# Fitting a nanobody to a bacterial helix-turn-helix protein

How do you hold on to a surface where greasy side chains lie beside charged ones and stretches of bare backbone? Nonpolar groups gain from being covered, but any polar group covered along with them needs a partner to replace its water. That is the problem posed by our target, a helix-turn-helix protein from Chromobacteriaceae, possibly one domain of a larger chain.

Here is the target: MEQQARKAPSPTGQVGEVLNLLRQHAKSGKPLYSLTLTGNYSIPEAASRIHELRGMGFNIISVIHSAVYFRGKERRRVAQYVLGTPEWPRPGYGKVEEAA

And here is the starting nanobody: QVQLQESGGGLVQAGGSLRLSCAASGSLSNVYMMGWYRQAPGKQRELVAAIINGVLPVYANSVKGRFTISRDNAANTVYLQMNSLKPEDTAVYYCNVGLLTGRLTGKGYWGQGTQVTVSS

Here is the predicted structure of the unmutated complex.
């Protein structure tokens, strides 16, 4: 029998590392780009890690920038990942929807 | 500790405009997020728009280009200008404020909600 989770998961590995970075960047105010994850933290599948965190109920907002400067070069169509409030669970997570 | 007062909802024809306001008072140090969620009957509460760290606006895809969020920092008030309203925008709109006091996983502060009804 499946039970609704009442406390935030504590993921490990690169998924856990991405969550910790999201928290650190929320506190510091520095943007966390997909390029930051791949280029500065060697996390090559950034979007997949974000997808996994969202699947666990974390409130992660994506902002797509048309252009940013990263390591002195302009990069286009760059995702920024931001934790929203509440961080967990995001509003509506774990709710059983009525059948249509 | 934080009180939120929403205003500006109501009934409007499709294609019309409304402006929502949310005034925050109380212990407002370290504001991280101010914005709006909405909930239609039988649906999950969803993010509409927010200002992150006082500088970064974010929008749900369904409202981009139609809604504009802004903040008056001196008055601790966030506004949502809603243009080109559609019947699908009908919902209760909730102001939400999150602080950087400890964990972000604590409950945020929520307004009582204001009804927006868009008739066709």
């Amino acid at each position: 029998m499946e039970q609704q989770a009442r406390k935030a998961p504590s993921p490990t590995g690169q998924v856990g590392e991405v969550l910790n970075l999201l928290r650190q960047h929320a506190k510091s105010g520095k943007p966390l780009y997909s390029l930051t994850l791949t280029g500065n933290y060697s996390i090559p599948e950034a979007a997949s890690r974000i997808h996994e965190l969202r699947g666990m109920g974390f409130n992660i907002i994506s902002v797509i920038h048309s252009a940013v400067y990263f390591r002195g070069k302009e990069r286009r169509r760059v995702a920024q990942y931001v934790l929203g409030t509440p961080e967990w669970p995001r509003p509506g997570y774990g709710k059983v929807e009525e059948a249509a | 500790q934080v009180q939120l007062q929403e205003s500006g909802g109501g009934l409007v024809q499709a294609g019309g405009s409304l402006r929502l306001s949310c005034a925050a008072s109380g212990s407002l140090s370290n504001v991280y997020m101010m914005g709006w969620y909405r909930q239609a009957p039988g649906k999950q509460r969803e993010l509409v728009a927010a200002i992150i760290n006082g500088v970064l606006p974010v929008y749900a895809n369904s409202v981009k280009g139609r809604f504009t969020i802004s903040r008056d920092n001196a008055a601790n008030t966030v506004y949502l200008q809603m243009n080109s309203l559609k019947p699908e925008d009908t919902a209760v709109y909730y102001c939400n404020v999150g602080l950087l006091t400890g964990r972000l996983t604590g409950k945020g502060y929520w307004g009582q909600g204001t009804q927006v009804t868009v008739s066709s």

Residues are numbered sequentially along each chain, not by an antibody scheme. Every structure and binding effect you will see is computed, not measured.

The site combines a helix carrying target R23 and A26, strands carrying I61, V63 and L83, and a loop running through T85, P86, E87 and P91. The nanobody meets it with all three CDR loops and part of its framework. Each round mutates the current lead, the best design so far, and mutations always refer to the binder.

## 1. V58W

V58W, in CDR2, is predicted to make the nanobody bind better. The valine packs against target I61 and V63. Tryptophan keeps both contacts and adds a hydrogen bond to the backbone of target S62, so it plausibly suits this strand by offering a broad nonpolar face with a donor attached. Elsewhere, binder W110 gains contact with target P86, while binder M33 loses T85. We carry W58 forward.

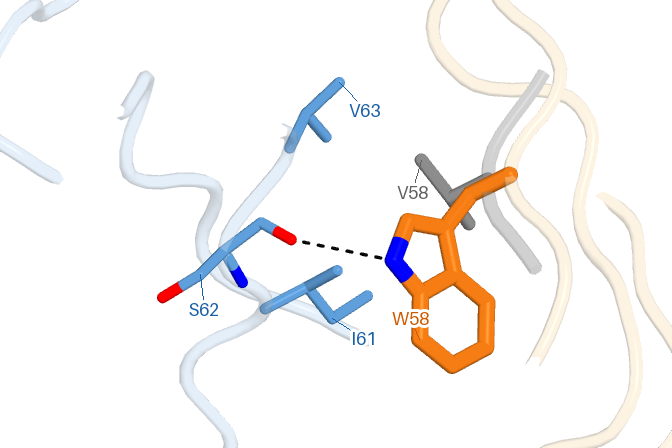
V58W beside target I61, S62 and V63, with the old side chain gray, the new one orange and target residues blue. Dashes in these pictures mark polar contacts in a single prediction; the text follows the consensus of the predictions, so the two can differ.

## 2. T105V

With T105V, in CDR3, predicted target engagement improves. The threonine only grazes target E87, and the valine has no lasting contact of its own, although binder L100 now rests on target A26. Swapping a hydroxyl for a methyl may help the loop settle, but the contacts give no direct explanation. V105 joins the lead.

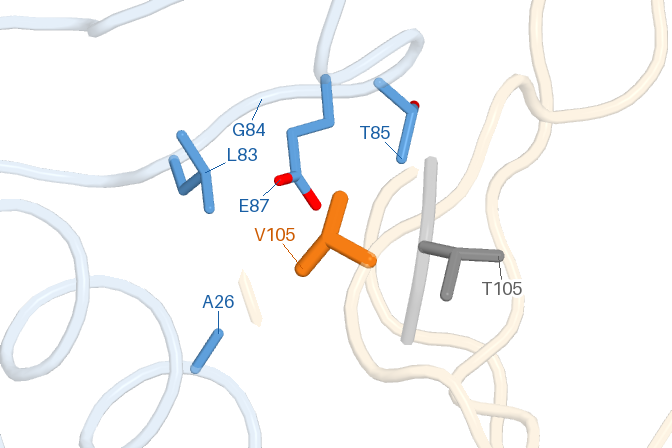
T105V near target A26, L83, G84, T85 and E87, with the old binder laid onto the new pose.

## 3. Y32L/L56N

The Y32L/L56N variant looks like a far worse binder in the prediction, with no reliable pose. In the lead, Y32 of CDR1 lies against target A26, L83 and T85 and hydrogen-bonds to the L83 backbone, while L56 of CDR2 covers target V63. We have removed a ring and its hydroxyl, and also turned a greasy contact polar. Either could be responsible. The lead stands.

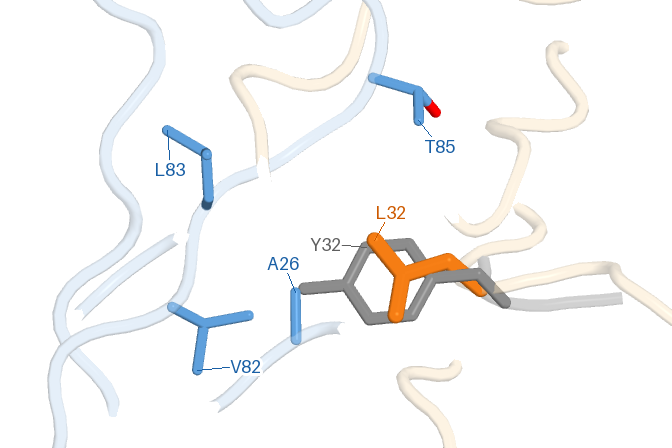
Y32L near target A26, V82, L83 and T85, with the variant laid onto the earlier pose.

## 4. K107E

K107E, in CDR3, is expected to weaken binding greatly. The lysine packs on target P86, whereas glutamate finds no stable contact, and the backbone hydrogen bond between binder G106 and target E87 disappears too. Perhaps an acid is unwelcome so near E87, or perhaps the loop needs lysine's long chain against the proline. We keep K107.

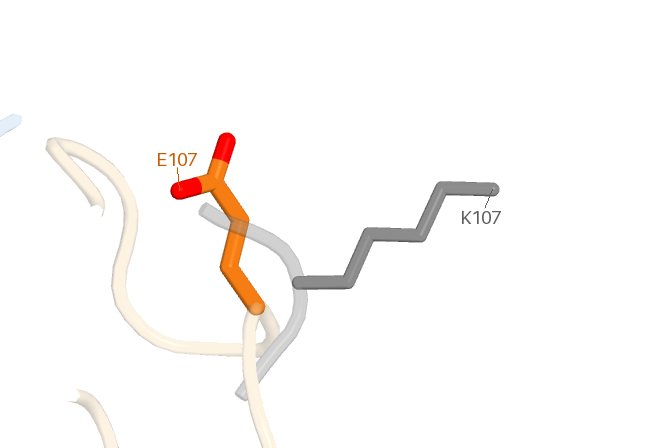
K107E, with the old binder laid onto the new pose and no target residue close enough to draw.

## 5. K107L

For K107L, computed engagement falls far below the current lead. The nanobody docks differently, with the leucine against target H65 and S66 instead of P86. Since an uncharged replacement also fares badly, repulsion alone cannot explain this position. Lysine's reach, its positive charge or both seem to matter, and it stays.

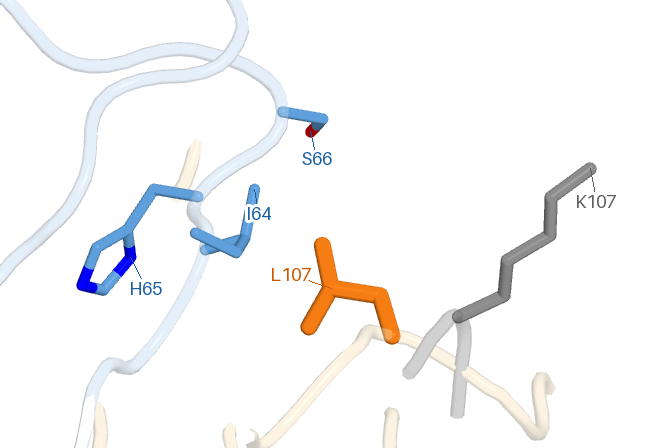
K107L beside target I64, H65 and S66, with the old binder laid onto the new pose.

## 6. G98S

The G98S variant is predicted to be a much poorer binder. This CDR3 glycine just brushes target T85, and with serine there the complex cannot be placed with confidence. A light contact need not mean spare room: even a small side chain may crowd the site or restrict the backbone. We set it aside.

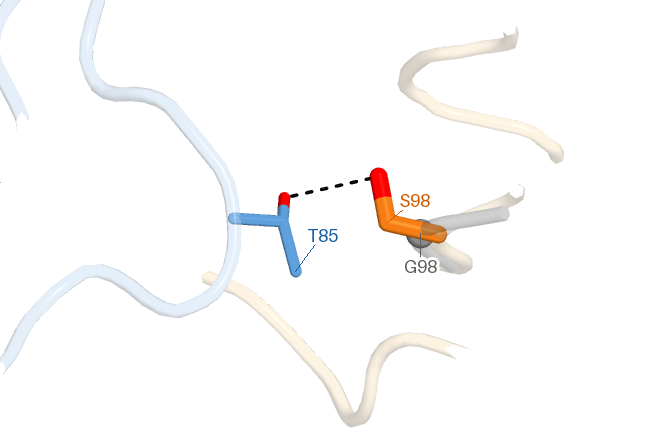
G98S next to target T85.

## 7. G98H

G98H makes modelled binding far worse. Again the glancing contact with target T85 gives way to an uncertain pose. A small side chain and a large one have now had the same effect, which suggests that the position depends on glycine's tiny size or its flexibility. G98 remains.

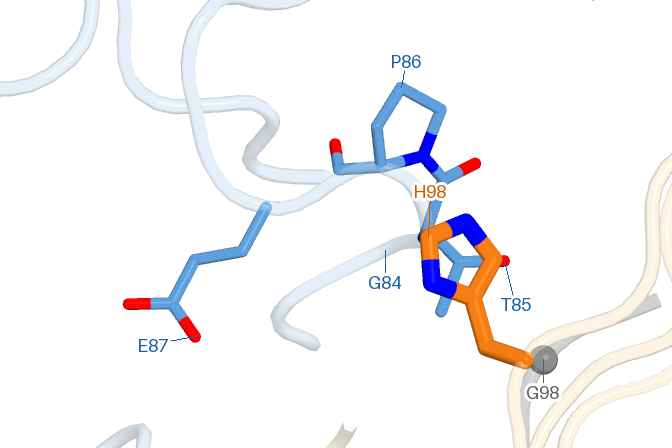
G98H near target G84, T85, P86 and E87, with the variant laid onto the earlier pose.

## 8. Y32W

With Y32W, predicted engagement drops sharply, and no dependable pose emerges. Tryptophan is aromatic and can donate a hydrogen bond, but it is wider than tyrosine and holds its donor in a different place. It probably cannot fit against target A26, L83 and T85 while also reaching the L83 backbone. The lead is unchanged.

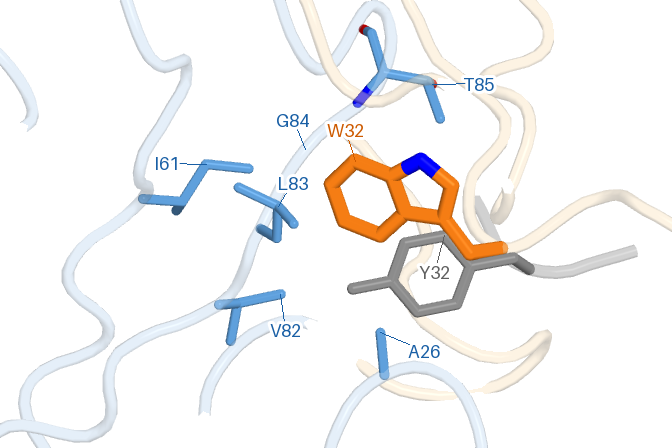
Y32W among target A26, I61, V82, L83, G84 and T85, with the variant laid onto the earlier pose.

## 9. P57K/L104Y

The P57K/L104Y variant looks like a better binder in the calculation. In the current lead, neither P57 in CDR2 nor L104 in CDR3 holds a steady contact. The new lysine merely skims target V63, while the tyrosine packs against target R23 and E87, whose long, charged side chains can suit a polar aromatic ring.

Binder N96 also gains packing on target T85, and the V105 backbone gains a hydrogen bond to target E87. We cannot divide the credit between the two mutations, and both go forward.

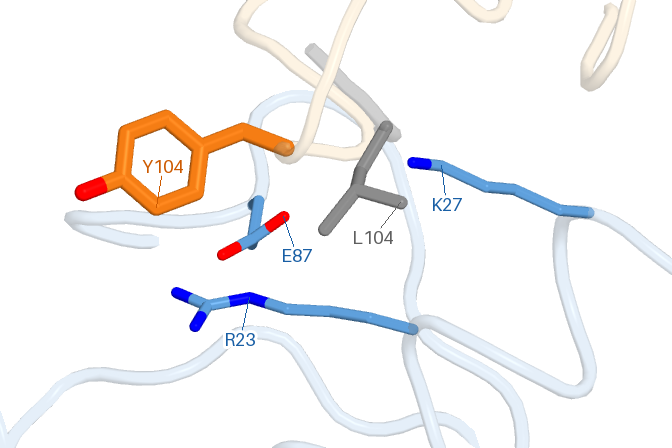
L104Y beside target R23, K27 and E87.

## 10. G106S

G106S, in CDR3, is predicted to make binding much weaker. The glycine forms a backbone-to-backbone hydrogen bond with target E87. With serine, the pose changes and this position keeps no regular contact. That close approach of two main chains may need a shape only glycine adopts easily, so we retain it.

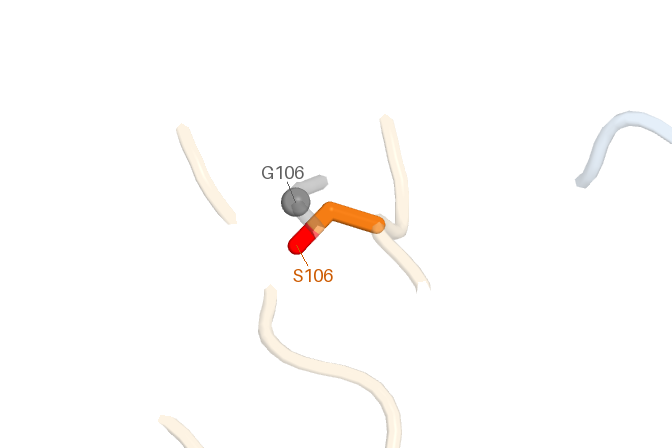
G106S, with the old binder laid onto the new pose and no target residue near enough to show.

## 11. Y32F/W58R

For Y32F/W58R, modelled engagement is greatly reduced, and the nanobody sits differently. Position 32 leaves target A26 and L83 for I61 and V82. Position 58 leaves I61, S62 and V63, and the arginine instead hydrogen-bonds to target Y33, H65 and the backbone of A67.

Notice that new hydrogen bonds do not guarantee a better design. The missing tyrosine hydroxyl and the charge introduced at a greasy patch are both plausible causes. Neither mutation is kept.

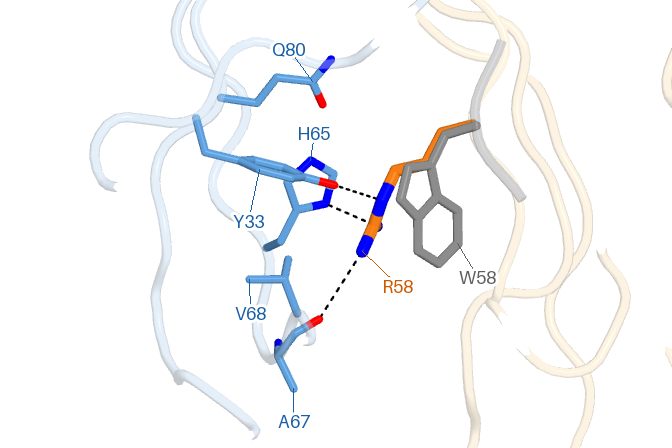
W58R with target Y33, H65, A67, V68 and Q80, the old binder laid onto the new pose.

## 12. V105P

The V105P variant comes out as a far worse predicted binder, without a trustworthy pose. By now the valine packs on target L83 and E87, and its backbone hydrogen-bonds to E87. Proline has no backbone NH to donate and constrains the loop, either of which could undo that arrangement. Valine stays.

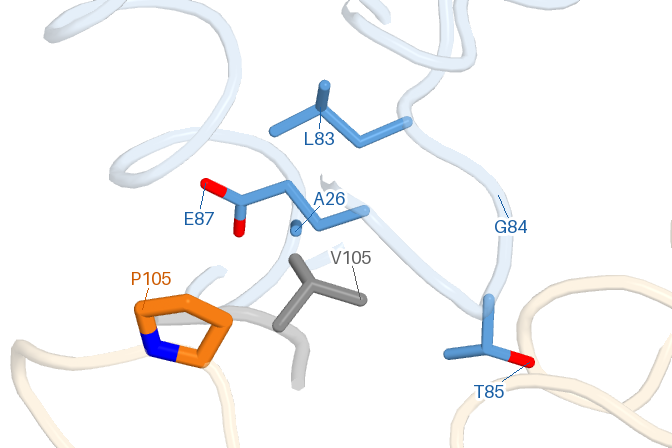
V105P near target A26, L83, G84, T85 and E87, with the variant laid onto the earlier pose.

## 13. N96D/Y104R

N96D/Y104R is expected to make the nanobody bind far worse, and its placement becomes uncertain. N96, at the base of CDR3, packs on target T85 and hydrogen-bonds to it; aspartate would bring a charge there and remove the amide donor. Arginine at 104 might pair with target E87, but would also face R23. These effects cannot be separated, and we keep the lead.

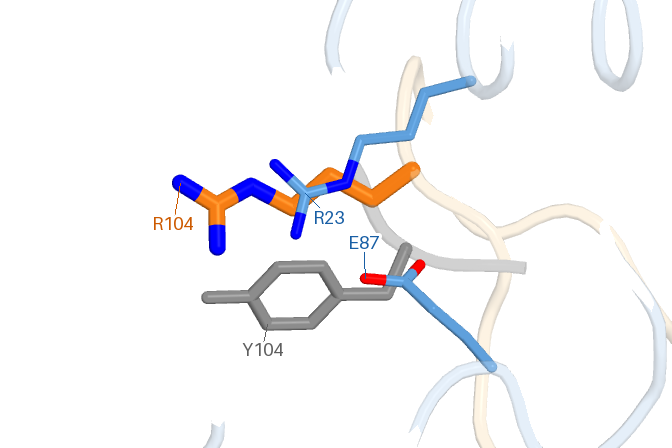
Y104R beside target R23 and E87.

## 14. V105T

With V105T, computed engagement falls below the current lead. The valine's contacts with target L83 and E87 give way to a faint touch on T85, and binder K107 loses target P86. The two side chains are nearly the same shape, so this reversal of round 2 points to valine's nonpolar character as the useful feature. V105 is retained.

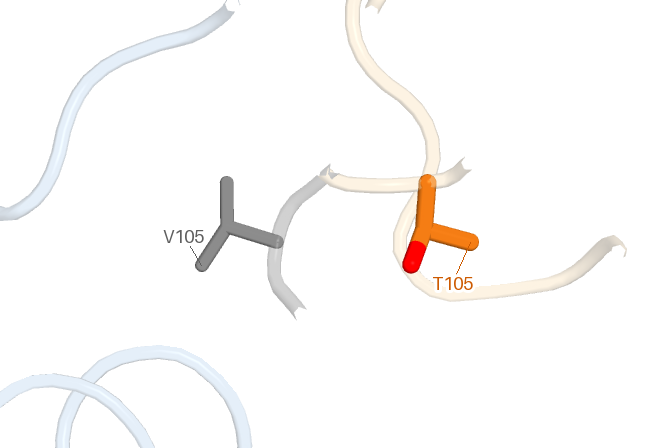
V105T, with the old binder laid onto the new pose and no target residue within drawing range.

## 15. Y32W

The Y32W variant, now built on the lead containing K57 and Y104, looks like a much weaker binder in the prediction. The tyrosine's packing on target A26 and L83 and its bond to the L83 backbone give way to no convincing pose. Seeing this in two backgrounds strengthens the case for a poor local fit. We keep tyrosine.

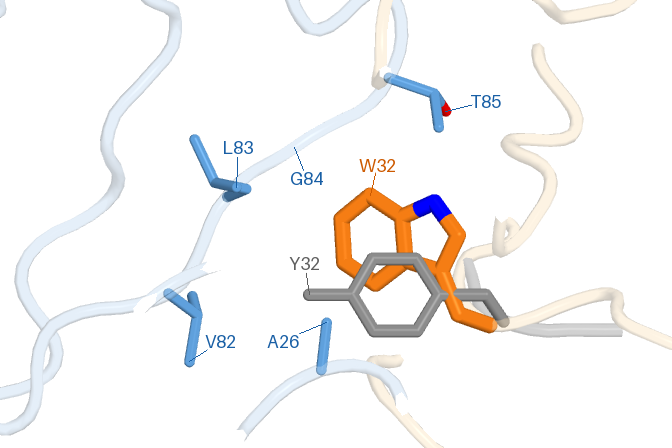
Y32W near target A26, V82, L83, G84 and T85, with the variant laid onto the earlier pose.

## 16. Y32I

Y32I is predicted to weaken binding. The nanobody takes another pose, with the isoleucine on target I61 rather than A26 and L83. Isoleucine offers nonpolar surface, but like every replacement tried here, it lacks tyrosine's hydroxyl at the tip of a flat ring. That combination appears to hold CDR1 in place, and Y32 stays.

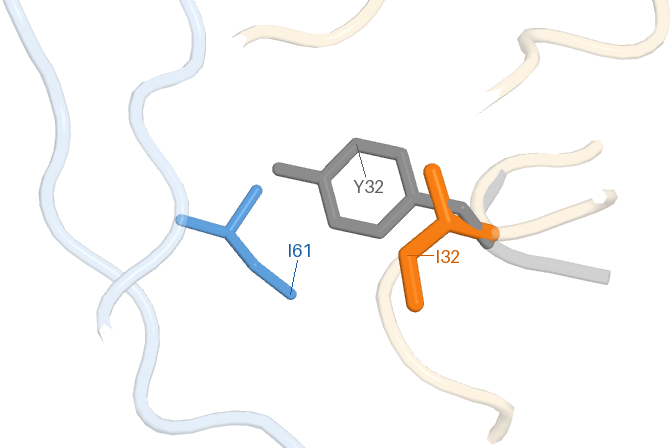
Y32I against target I61, with the old binder laid onto the new pose.

## 17. Y104G

For Y104G, predicted engagement is comparable to the current lead. Glycine scarcely reaches target R23 and E87, where the ring packed, while binder V105 picks up target T85. So the ring appears dispensable, and we should be wary of crediting its contacts for the gain in round 9. With no clear improvement, the lead keeps Y104.

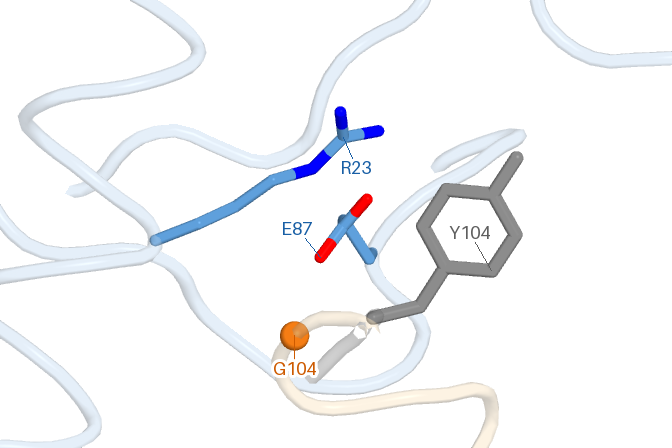
Y104G beside target R23 and E87.

## 18. Y104F/G108Y

The Y104F/G108Y variant is modelled as a far poorer binder, in a different pose. Position 104 moves from target R23 and E87 to R54 and R90, with backbone hydrogen bonds to R54 and S62. Position 108, also in CDR3, trades a light touch on target T85 for packing on V63. Since 104 tolerates losing its whole side chain, the new bulk at 108 is the likelier cause, though it is not tested alone. We keep neither mutation.

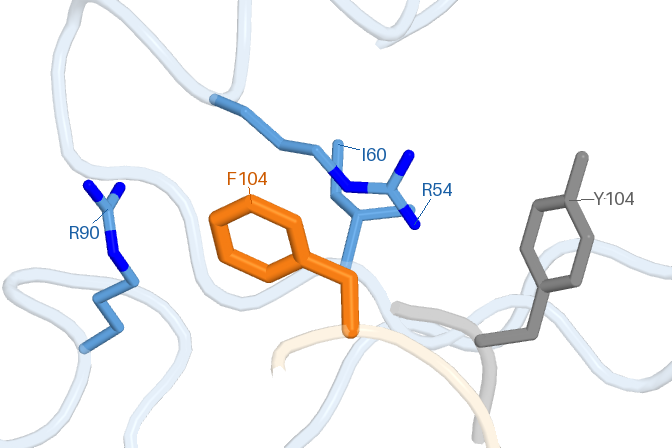
Y104F near target R54, I60 and R90, with the old binder laid onto the new pose.

## The resulting design

The best design comes from round 9 and carries P57K/V58W/L104Y/T105V. It is predicted to bind far better than the starting nanobody, with a confidently modelled interface.

Its sequence is: QVQLQESGGGLVQAGGSLRLSCAASGSLSNVYMMGWYRQAPGKQRELVAAIINGVLKWYANSVKGRFTISRDNAANTVYLQMNSLKPEDTAVYYCNVGLLTGRYVGKGYWGQGTQVTVSS

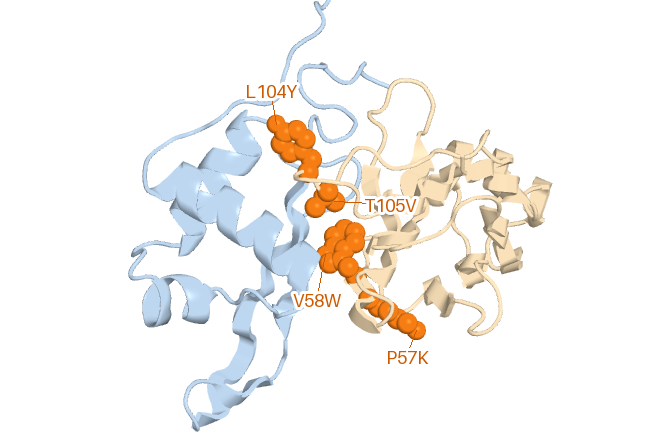
The whole final complex, with the target pale blue, the binder pale orange and side chains that differ from the start as orange spheres.

## What this target wants

On the strands, the predictions favor nonpolar cover with well-placed hydrogen bonds. Binder W58 spans target I61 and V63 and bonds to the S62 backbone, with binder M33, L47 and L56 packing on the same patch. At binder position 32, they favor tyrosine, which lies against target A26 and L83 and reaches the L83 backbone.

Along the target loop, they favor a close-fitting CDR3: nonpolar valine at 105, glycines at 98 and 106, and lysine at 107 against target P86. The backbones of binder 105 and 106 both bond to target E87. Binder N96 bonds to target T85, though it and G108 are only changed in pairs. Position 104 accepts tyrosine or glycine.

The framework contributes too, although no round tests it. Binder Y37 bonds to target N59 and the T85 backbone, Q44 bonds to the target G92 backbone, and Y37, R45 and W110 pack on target P91.

The predictions argue against replacing binder Y32 or K107, adding side chains at 98 or 106, or putting threonine or proline at 105. They favor adding nonpolar contact while leaving those backbone hydrogen bonds undisturbed.